# A nanobody against Aphis chromobox protein 3-like

The nanobody covered a largely hydrophobic surface of chromobox protein 3-like from Aphis, running from a set of β-strands across a neighbouring helix to the polar end of the chain. Every structure and binding effect described here was inferred by computation, not observed.

The target, possibly a single domain of the protein: MGNRKKYIFDPHKDPFINGYKCGLRPRAILAVVKIRGSRYCIMKWKGTEDASFVKYTFARDKFPVIVIKFYEQLAIQLQRE

The starting nanobody: QVQLVETGGGLVQAGGSLRLSCVASGGNSIISRTGWFRQAPGKERDFVAGILFENDATYYQDSVKGRFTISRDNAKNTVYLQMNSLKPEDTAVYYCKALVVTVGGGIPVGNVWGRGTLVTVSS

Modelled complex:
């Protein structure tokens, strides 16, 4: 019997904790930002109000529909008061 | 606590130019998609120009296309609005609005408005 995986999602301690690896499901991408030359999604997760950074390439590969929906809404969000 | 600060407003003759700047202040904050809005006396606040940091796409209200240019400086966390060929109907308080990301504490993300800068274009 192997070691039990840690499932605690605590982005206050680690803002780069990947909620998917903690067993959470993605809700939406709030923004894509560049940190030290790498693109990260700011991912909102179902079951919490907290977000975390997820590498863009991970989100693109695992959650392509969420990435597509994000880019579809950008112009609308920009122009809204 | 993050604040957006607009600078560059003032009085200018019709046909003149002004350049507005929008700078985020307050710690370890990243601004992302940013828009300029304006409110003329007695009117609602309207979108003027915006830029998506995600892909550098730009958007303009029809009445300013060809006269106004939005741009950004990645290194300075700053967005500019170059306003050329100004007309009296461009007179308004200009506001920037940006999506602000604060690193830490669960990654707070929210839209923030600046306090505005007055642009007056005289005949």
């Amino acid at each position: 019997m192997g070691n039990r995986k840690k499932y605690i999602f605590d982005p206050h301690k680690d803002p780069f904790i990947n909620g998917y690896k903690c067993g959470l499901r993605p809700r939406a991408i709030l923004a894509v930002v560049k940190i030290r030359g790498s693109r990260y999604c700011i991912m909102k997760w179902k079951g919490t109000e907290d977000a975390s950074f997820v590498k863009y390439t991970f989100a693109r590969d695992k959650f392509p529909v969420i990435v597509i929906k994000f880019y579809e809404q950008l112009a609308i969000q920009l122009q809204r008061e | 606590q993050v604040q957006l600060v607009e600078t560059g407003g003032g009085l200018v003759q019709a046909g003149g130019s002004l350049r507005l700047s929008c700078v985020a202040s307050g710690g370890n904050s990243i601004i992302s998609r940013t828009g300029w809005f304006r409110q003329a006396p007695g009117k609602e606040r309207d979108f003027v120009a915006g830029i998506l940091f995600e892909n550098d796409a730009t958007y303009y209200q029809d009445s300013v296309k060809g006269r106004f240019t939005i741009s950004r400086d990645n290194a300075k966390n700053t967005v500019y609005l170059q306003m050329n060929s100004l007309k009296p109907e461009d007179t308004a308080v200009y506001y920037c609005k940006a999506l602000v990301v604060t690193v830490g504490g669960g990654i707070p993300v929210g839209n923030v408005w600046g306090r505005g800068t007055l642009v007056t274009v005289s005949s």

Numbering is sequential along each chain and follows no antibody scheme. At the outset, CDR3 lay over the strands, CDR1 and CDR2 spanned strand and helix, and the framework met the target's C-terminus. Each trial made one or more swaps in the incumbent, the best design up to that point.

## Trial 1: G50P

Gly50 in CDR2 only grazed target Leu78. With G50P, the nanobody was expected to bind far less tightly, and it could not be placed reliably. Proline removes a backbone NH and restricts the chain, so it may have distorted the base of the loop.

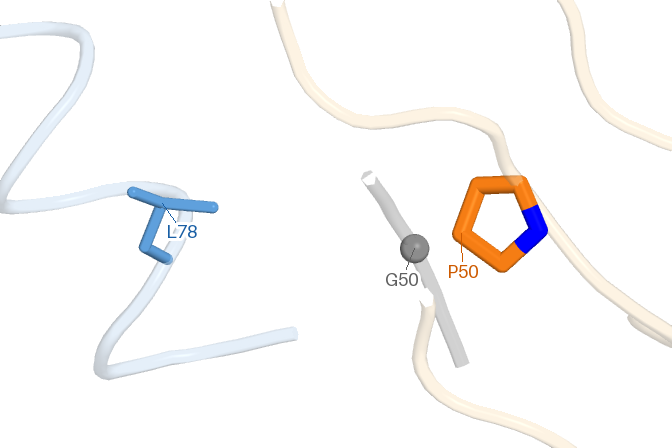
G50P beside target Leu78, with the old side chain in gray, the new one in orange and the target in blue. Each close-up shows one of several predicted models, with close polar atoms joined by dashes; the text goes by what most predictions agree on, which may be fewer bonds.

## Trial 2: S32Y

Ser32 in CDR1 made glancing contact with target Val32. Relative to the incumbent, S32Y gave a much poorer predicted binder. No convincing complex emerged, perhaps because an aromatic ring could not fit so close to the target's strand.

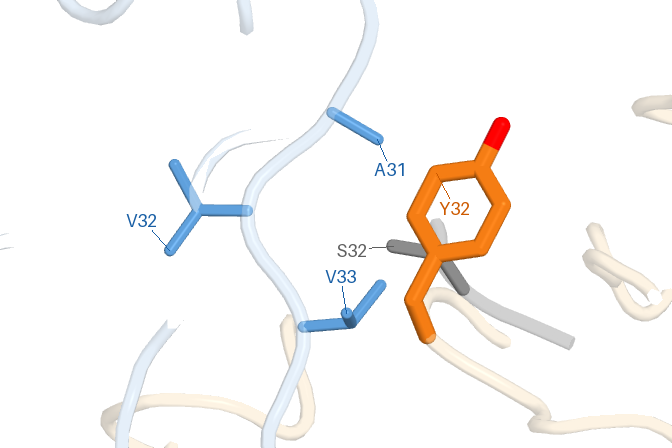
S32Y beside target Ala31, Val32 and Val33.

## Trial 3: I107E

Ile107 in CDR3 rested against target Pro15, Ile42, Ala51 and Phe53. I107E was likely a major setback, leaving the binding mode uncertain. Burying a carboxylate in this nonpolar patch would probably cost its hydration with little in return.

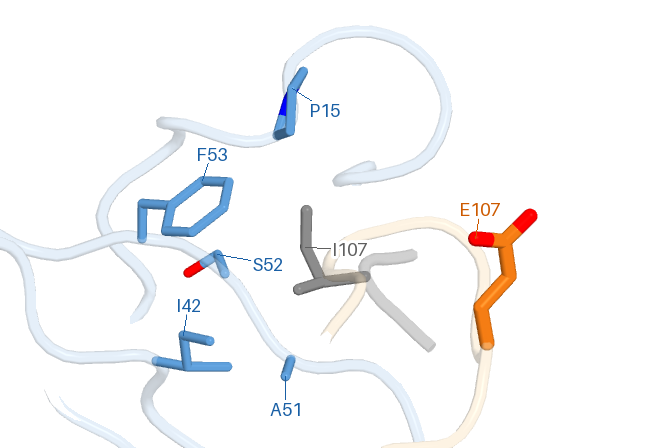
I107E overlaid on the earlier pose, with target Pro15, Ile42, Ala51, Ser52 and Phe53.

## Trial 4: S32L/R33Y/Y59L

Binder Ser32 brushed target Val32, and binder Tyr59 lay on target Ala75 and Leu78. Binder Arg33 touched the target's Leu74 and hydrogen-bonded to its Gln77 and Leu30 backbone. With S32L/R33Y/Y59L, predicted binding was far weaker, and no dependable pose remained. Crowding or lost hydrogen bonds could be responsible, but the swaps were not separated.

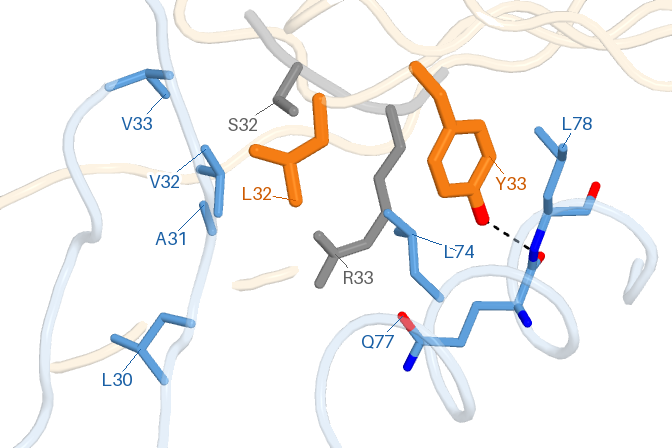
R33Y and S32L among target Leu30, Val32, Leu74, Gln77 and Leu78.

## Trial 5: V109H

Val109 in CDR3 contacted target Leu30 and Ile42. V109H made the nanobody a better predicted binder, and this became the incumbent.

His109 kept only the Leu30 contact. Elsewhere, binder Ser32 gained a hydrogen bond to the target's Val32 backbone, while binder Arg33 and Leu52 reached target Leu78 and Tyr71, respectively. Hydrogen bonds to target Gln77 and Ala51 disappeared, as did packing against its Phe70. The benefit may have come from this wider resettling, since the histidine's own contacts did not explain it.

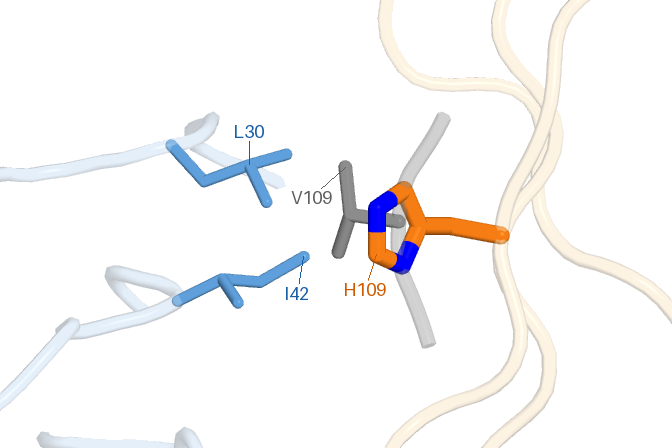
V109H with target Leu30 and Ile42.

## Trial 6: E54D/Y59N/H109Y

Binder Glu54 now lay against target Val32 and Arg39 and hydrogen-bonded to Tyr71. Binder Tyr59 covered target Ala75 and Leu78, and His109 met target Leu30. E54D/Y59N/H109Y was likely a setback.

Asp54 retained Val32 and Tyr71 and formed a salt bridge with Arg39, and Tyr109 stayed on Leu30, but Asn59 no longer reached Leu78. Reduced cover of the helix was a plausible cause, though not an isolated one.

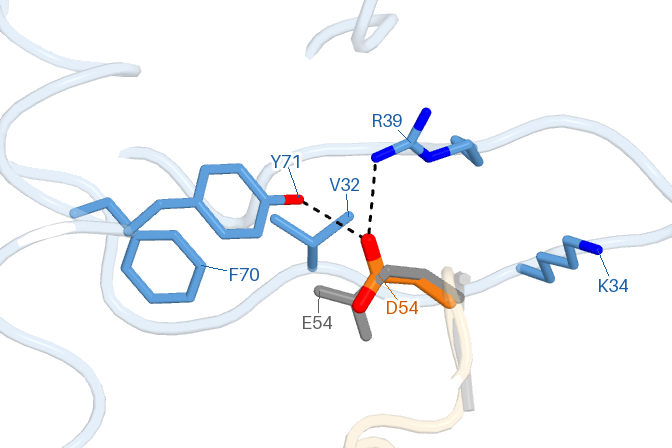
E54D with target Val32, Arg39 and Tyr71.

## Trial 7: E54F

Binder Glu54, between target Val32, Arg39 and Tyr71, was next changed alone. With E54F, the nanobody was expected to bind about as tightly, so the incumbent stayed.

Phe54 contacted those residues and target Phe70, but could not make the Tyr71 hydrogen bond. Binder Ile30, Leu52 and Tyr59 also lost touch with target Ile35, Tyr71 and Ala75, respectively. Gains and losses apparently cancelled.

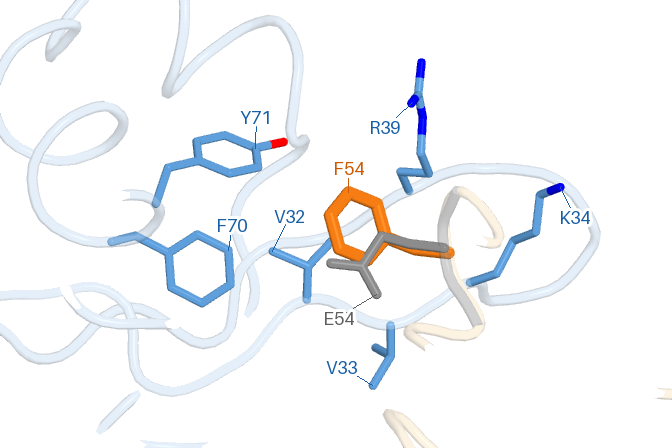
E54F with target Val32, Arg39, Phe70 and Tyr71.

## Trial 8: I30K

Ile30 in CDR1 sat on target Val33 and Ile35. Relative to the incumbent, I30K produced a far poorer modelled binder. Lys30 found no stable partner, the pose shifted, and the losses included binder Ser32's hydrogen bond. These aliphatic strand residues presumably offered little to a charged side chain.

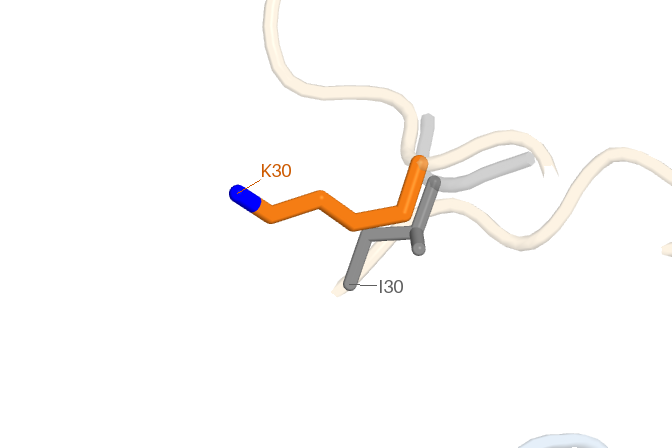
I30K with the old binder overlaid on the new pose, and no target residue near enough to draw.

## Trial 9: R33L/E54M/K97Y

Binder Arg33 lay along target Leu74 and Leu78, Glu54 met target Val32, Arg39 and Tyr71, and Lys97 in CDR3 skimmed target Leu78, Arg80 and Glu81. R33L/E54M/K97Y was likely a large step backward. Without a trustworthy pose the cause was unclear, though removing positive charge near the target's terminal glutamate may have hurt.

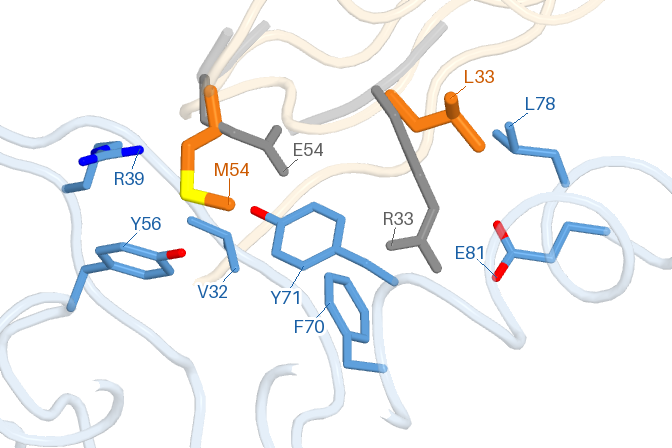
R33L and E54M overlaid on the earlier pose, with target Val32, Arg39, Tyr71, Leu78 and Glu81.

## Trial 10: S32R/N55T/G104H

Binder Ser32 hydrogen-bonded to the target's Val32 backbone, while binder Asn55 and Gly104 lightly touched target Tyr71 and Pro15, respectively. With S32R/N55T/G104H, binding was expected to be much weaker, and the complex was poorly defined. Bulk at position 32 was again a suspect, as was losing a flexible glycine in CDR3.

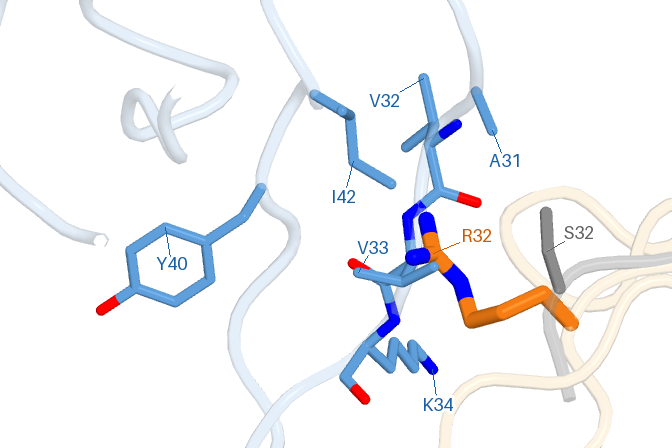
S32R overlaid on the earlier pose, with target Ala31 to Lys34, Tyr40 and Ile42.

## Trial 11: R33F/L52P/N111D

Binder Arg33 and Leu52 shared target Leu74 and Leu78, with Leu52 also reaching target Tyr71. Binder Asn111 grazed target Glu81. R33F/L52P/N111D made a far poorer predicted binder, with no reliable placement. Proline might have bent CDR2, or aspartate repelled Glu81, but neither was tested alone.

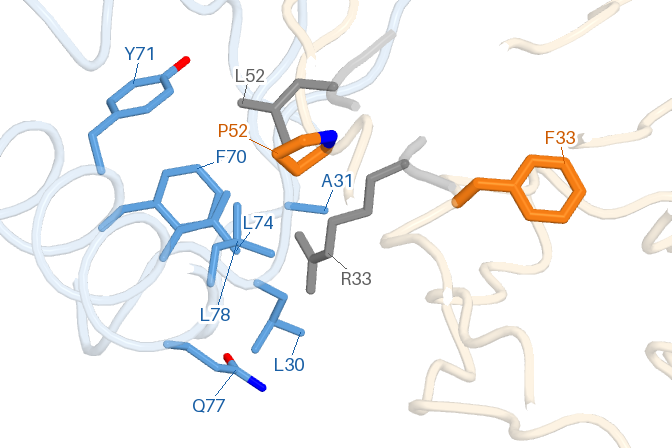
R33F and L52P with target Leu30, Tyr71, Leu74 and Leu78.

## Trial 12: I30V/F53R/Y59W

Binder Ile30 contacted target Val33 and Ile35, binder Phe53 brushed target Lys34, and binder Tyr59 covered target Ala75 and Leu78. I30V/F53R/Y59W was likely a severe setback. No credible pose was available to explain it, although an arginine near Lys34 could have introduced repulsion.

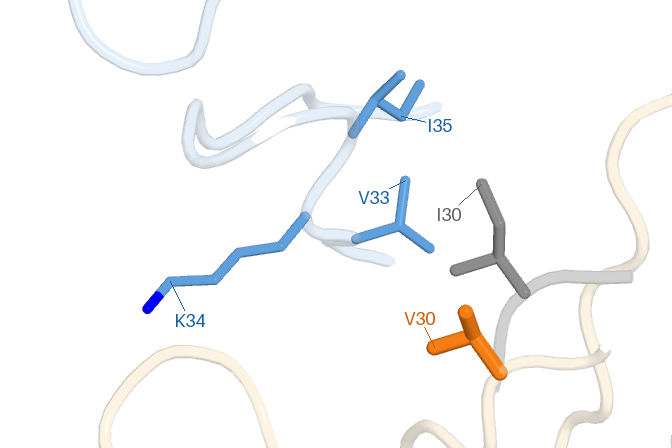
I30V overlaid on the earlier pose, with target Val33, Lys34 and Ile35.

## Trial 13: E54F/P108T/H109V

Binder Glu54 met target Val32, Arg39 and Tyr71. In CDR3, Pro108 had no lasting target contact and His109 touched target Leu30. With E54F/P108T/H109V, the nanobody was expected to bind more tightly, and all three swaps entered the incumbent.

Phe54 added target Phe70, and the restored Val109 kept Leu30. Binder Val103 and Ile107 gained contact with target Pro15, and the Gly105 backbone hydrogen-bonded to target His12, while some packing on target Phe16, Tyr71 and Ala75 was lost. Since E54F alone had been neutral, replacing the proline may have let CDR3 settle better, but P108T was not isolated.

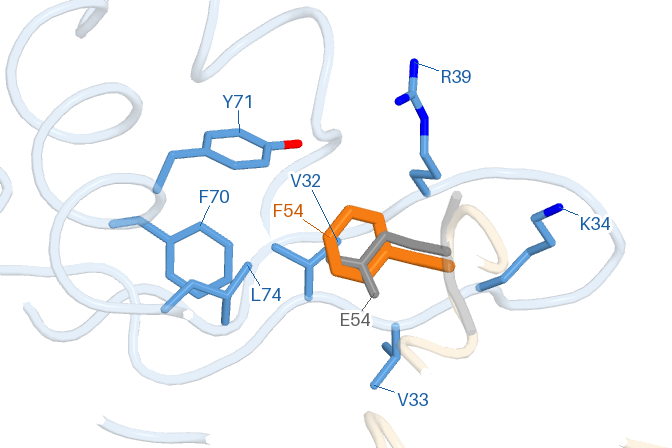
E54F with target Val32, Arg39, Phe70, Tyr71 and Leu74.

## Trial 14: L52Y/Y59I/L99P

Binder Leu52 and Tyr59 rested on target Leu74 and Leu78, respectively, and Leu99 in CDR3 just reached target Leu30 and Ala31. Relative to the new incumbent, L52Y/Y59I/L99P gave a much poorer computed binder.

Tyr52 hydrogen-bonded to the target's Gln77 and Leu74 backbone, and Ile59 covered its Ala75 and Leu78. However, binder Ser32 lost its hydrogen bond and framework Phe37 left target Gln79 and Arg80. Pro99, now grazing target Glu81, may have reshaped CDR3 enough to outweigh the local gains.

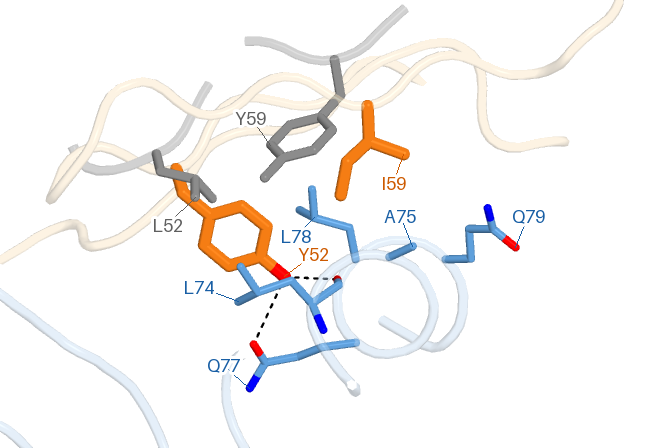
L52Y and Y59I with target Leu74, Ala75, Gln77, Leu78 and Gln79.

## Trial 15: V101Q

Val101 in CDR3 nestled among target Val33, Ile42 and Phe53. V101Q was likely a large setback. Gln101 retained only Ile42, binder Ser32 lost its hydrogen bond, and Phe54 parted from target Arg39. A longer, polar side chain seemed ill suited to this greasy patch.

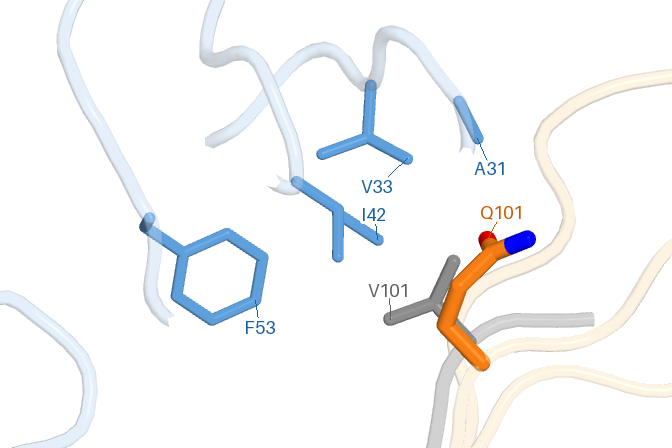
V101Q with target Ala31, Val33, Ile42 and Phe53.

## Trial 16: T34V/F54E/G110S

Binder Thr34 and Gly110 had no persistent target contacts, whereas Phe54 lay against target Val32, Arg39, Phe70 and Tyr71. With T34V/F54E/G110S, predicted binding was about as tight, and the incumbent stood. Glu54 gave up Phe70 but recovered the Tyr71 hydrogen bond, again suggesting an even trade.

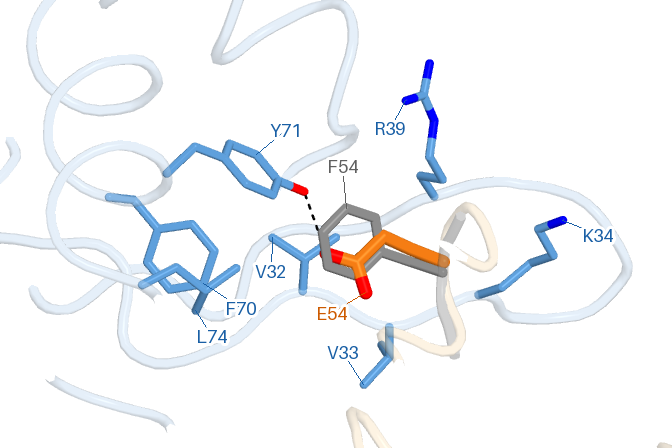
F54E with target Val32, Arg39, Phe70 and Tyr71.

## Trial 17: R33K/K97D/V101S

Binder Arg33 touched target Leu78, Lys97 hydrogen-bonded to the target's Arg80 backbone, and Val101 sat on target Val33, Ile42 and Phe53. R33K/K97D/V101S made a far poorer predicted binder, whose position was unresolved. Serine probably covered the hydrophobic patch badly, and charge reversal near target Glu81 may have added to the cost.

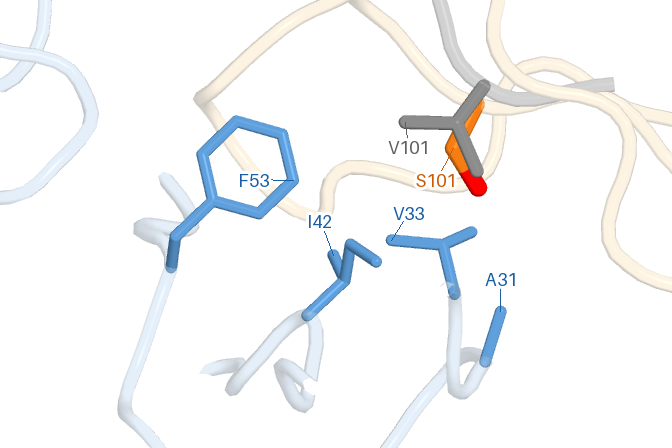
V101S overlaid on the earlier pose, with target Ala31, Val33, Ile42 and Phe53.

## Trial 18: F54D

Binder Phe54 contacted target Val32, Arg39, Phe70 and Tyr71. F54D was likely a wash and was not carried forward. Asp54 kept Val32, formed a salt bridge with Arg39 and hydrogen-bonded to Tyr71, so polar interactions apparently replaced the ring's packing. This tolerance suggested that the loss in trial 6 owed more to the other swaps.

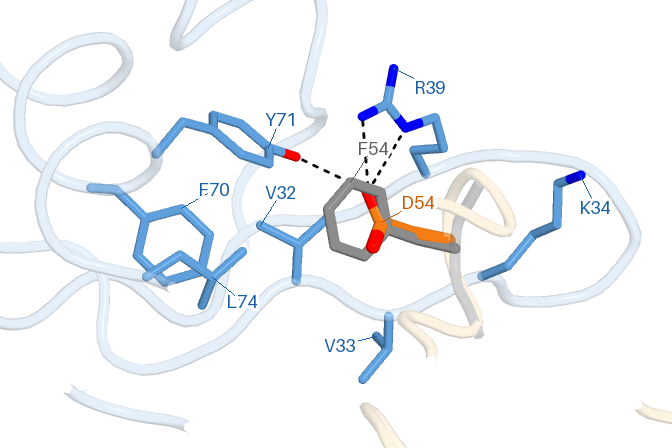
F54D with target Val32, Arg39, Phe70 and Tyr71.

## Trial 19: L99I

Binder Leu99 made only marginal contact with target Leu30 and Ala31. With L99I, the nanobody was expected to bind far less tightly.

Ile99 had no steady partner. Binder Phe54 exchanged target Phe70 for Tyr56 and a hydrogen bond to Arg39, while framework Phe37 left target Gln79 and Arg80. The slight original contact hardly explained such a loss, but branching next to the backbone may have altered how CDR3 was supported.

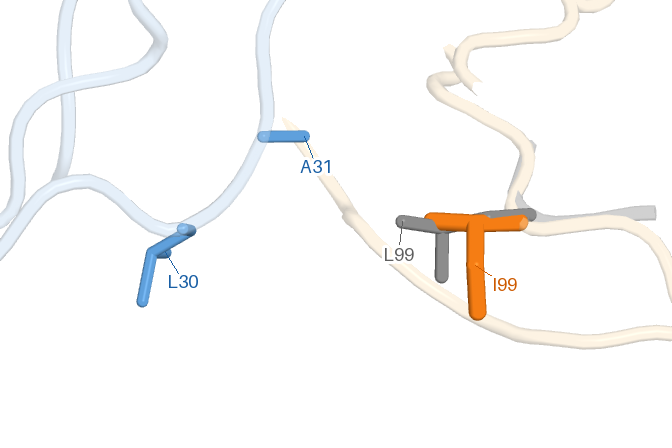
L99I with target Leu30 and Ala31.

## The resulting design

The best design came from trial 13 and was predicted to bind far better than the start. Because position 109 had returned to valine, it differed only by E54F/P108T.

Its sequence: QVQLVETGGGLVQAGGSLRLSCVASGGNSIISRTGWFRQAPGKERDFVAGILFFNDATYYQDSVKGRFTISRDNAKNTVYLQMNSLKPEDTAVYYCKALVVTVGGGITVGNVWGRGTLVTVSS

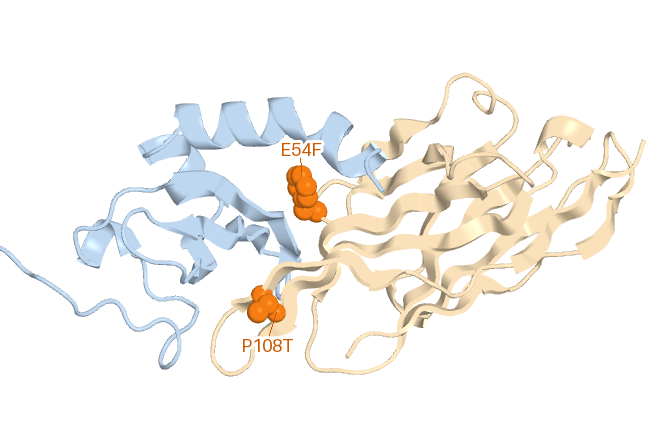
The final complex, with the target pale blue, the binder pale orange and the E54F/P108T side chains as orange spheres.

## What this target wants from a binder

On the strands, the predictions favored aliphatic side chains: binder Ile30 against target Val33 and Ile35, and binder Val101 and Ile107 over target Ile42 and Phe53. A single polar or charged swap at each was heavily penalized. Binder position 32 appeared to need a small residue able to hydrogen-bond to the target's backbone.

Along the helix, the favored design kept Arg33, Leu52 and Tyr59 over target Leu74 and Leu78, and Lys97 at the target's Arg80 backbone, although these were changed only in combination. Framework Phe37, Arg45, Phe47 and Trp113 cradled the target's C-terminus and were never varied.

Binder position 54 was permissive, accepting an aromatic ring or an acid beside target Arg39 and Tyr71. Position 109 accepted valine or histidine, with the best predicted design pairing Val109 with Thr108.

The predictions argued against burying polar groups on the hydrophobic strands, enlarging binder Ser32, putting proline at Gly50 or disturbing Leu99. The last two positions scarcely touched the target, and probably mattered by shaping the loops that did.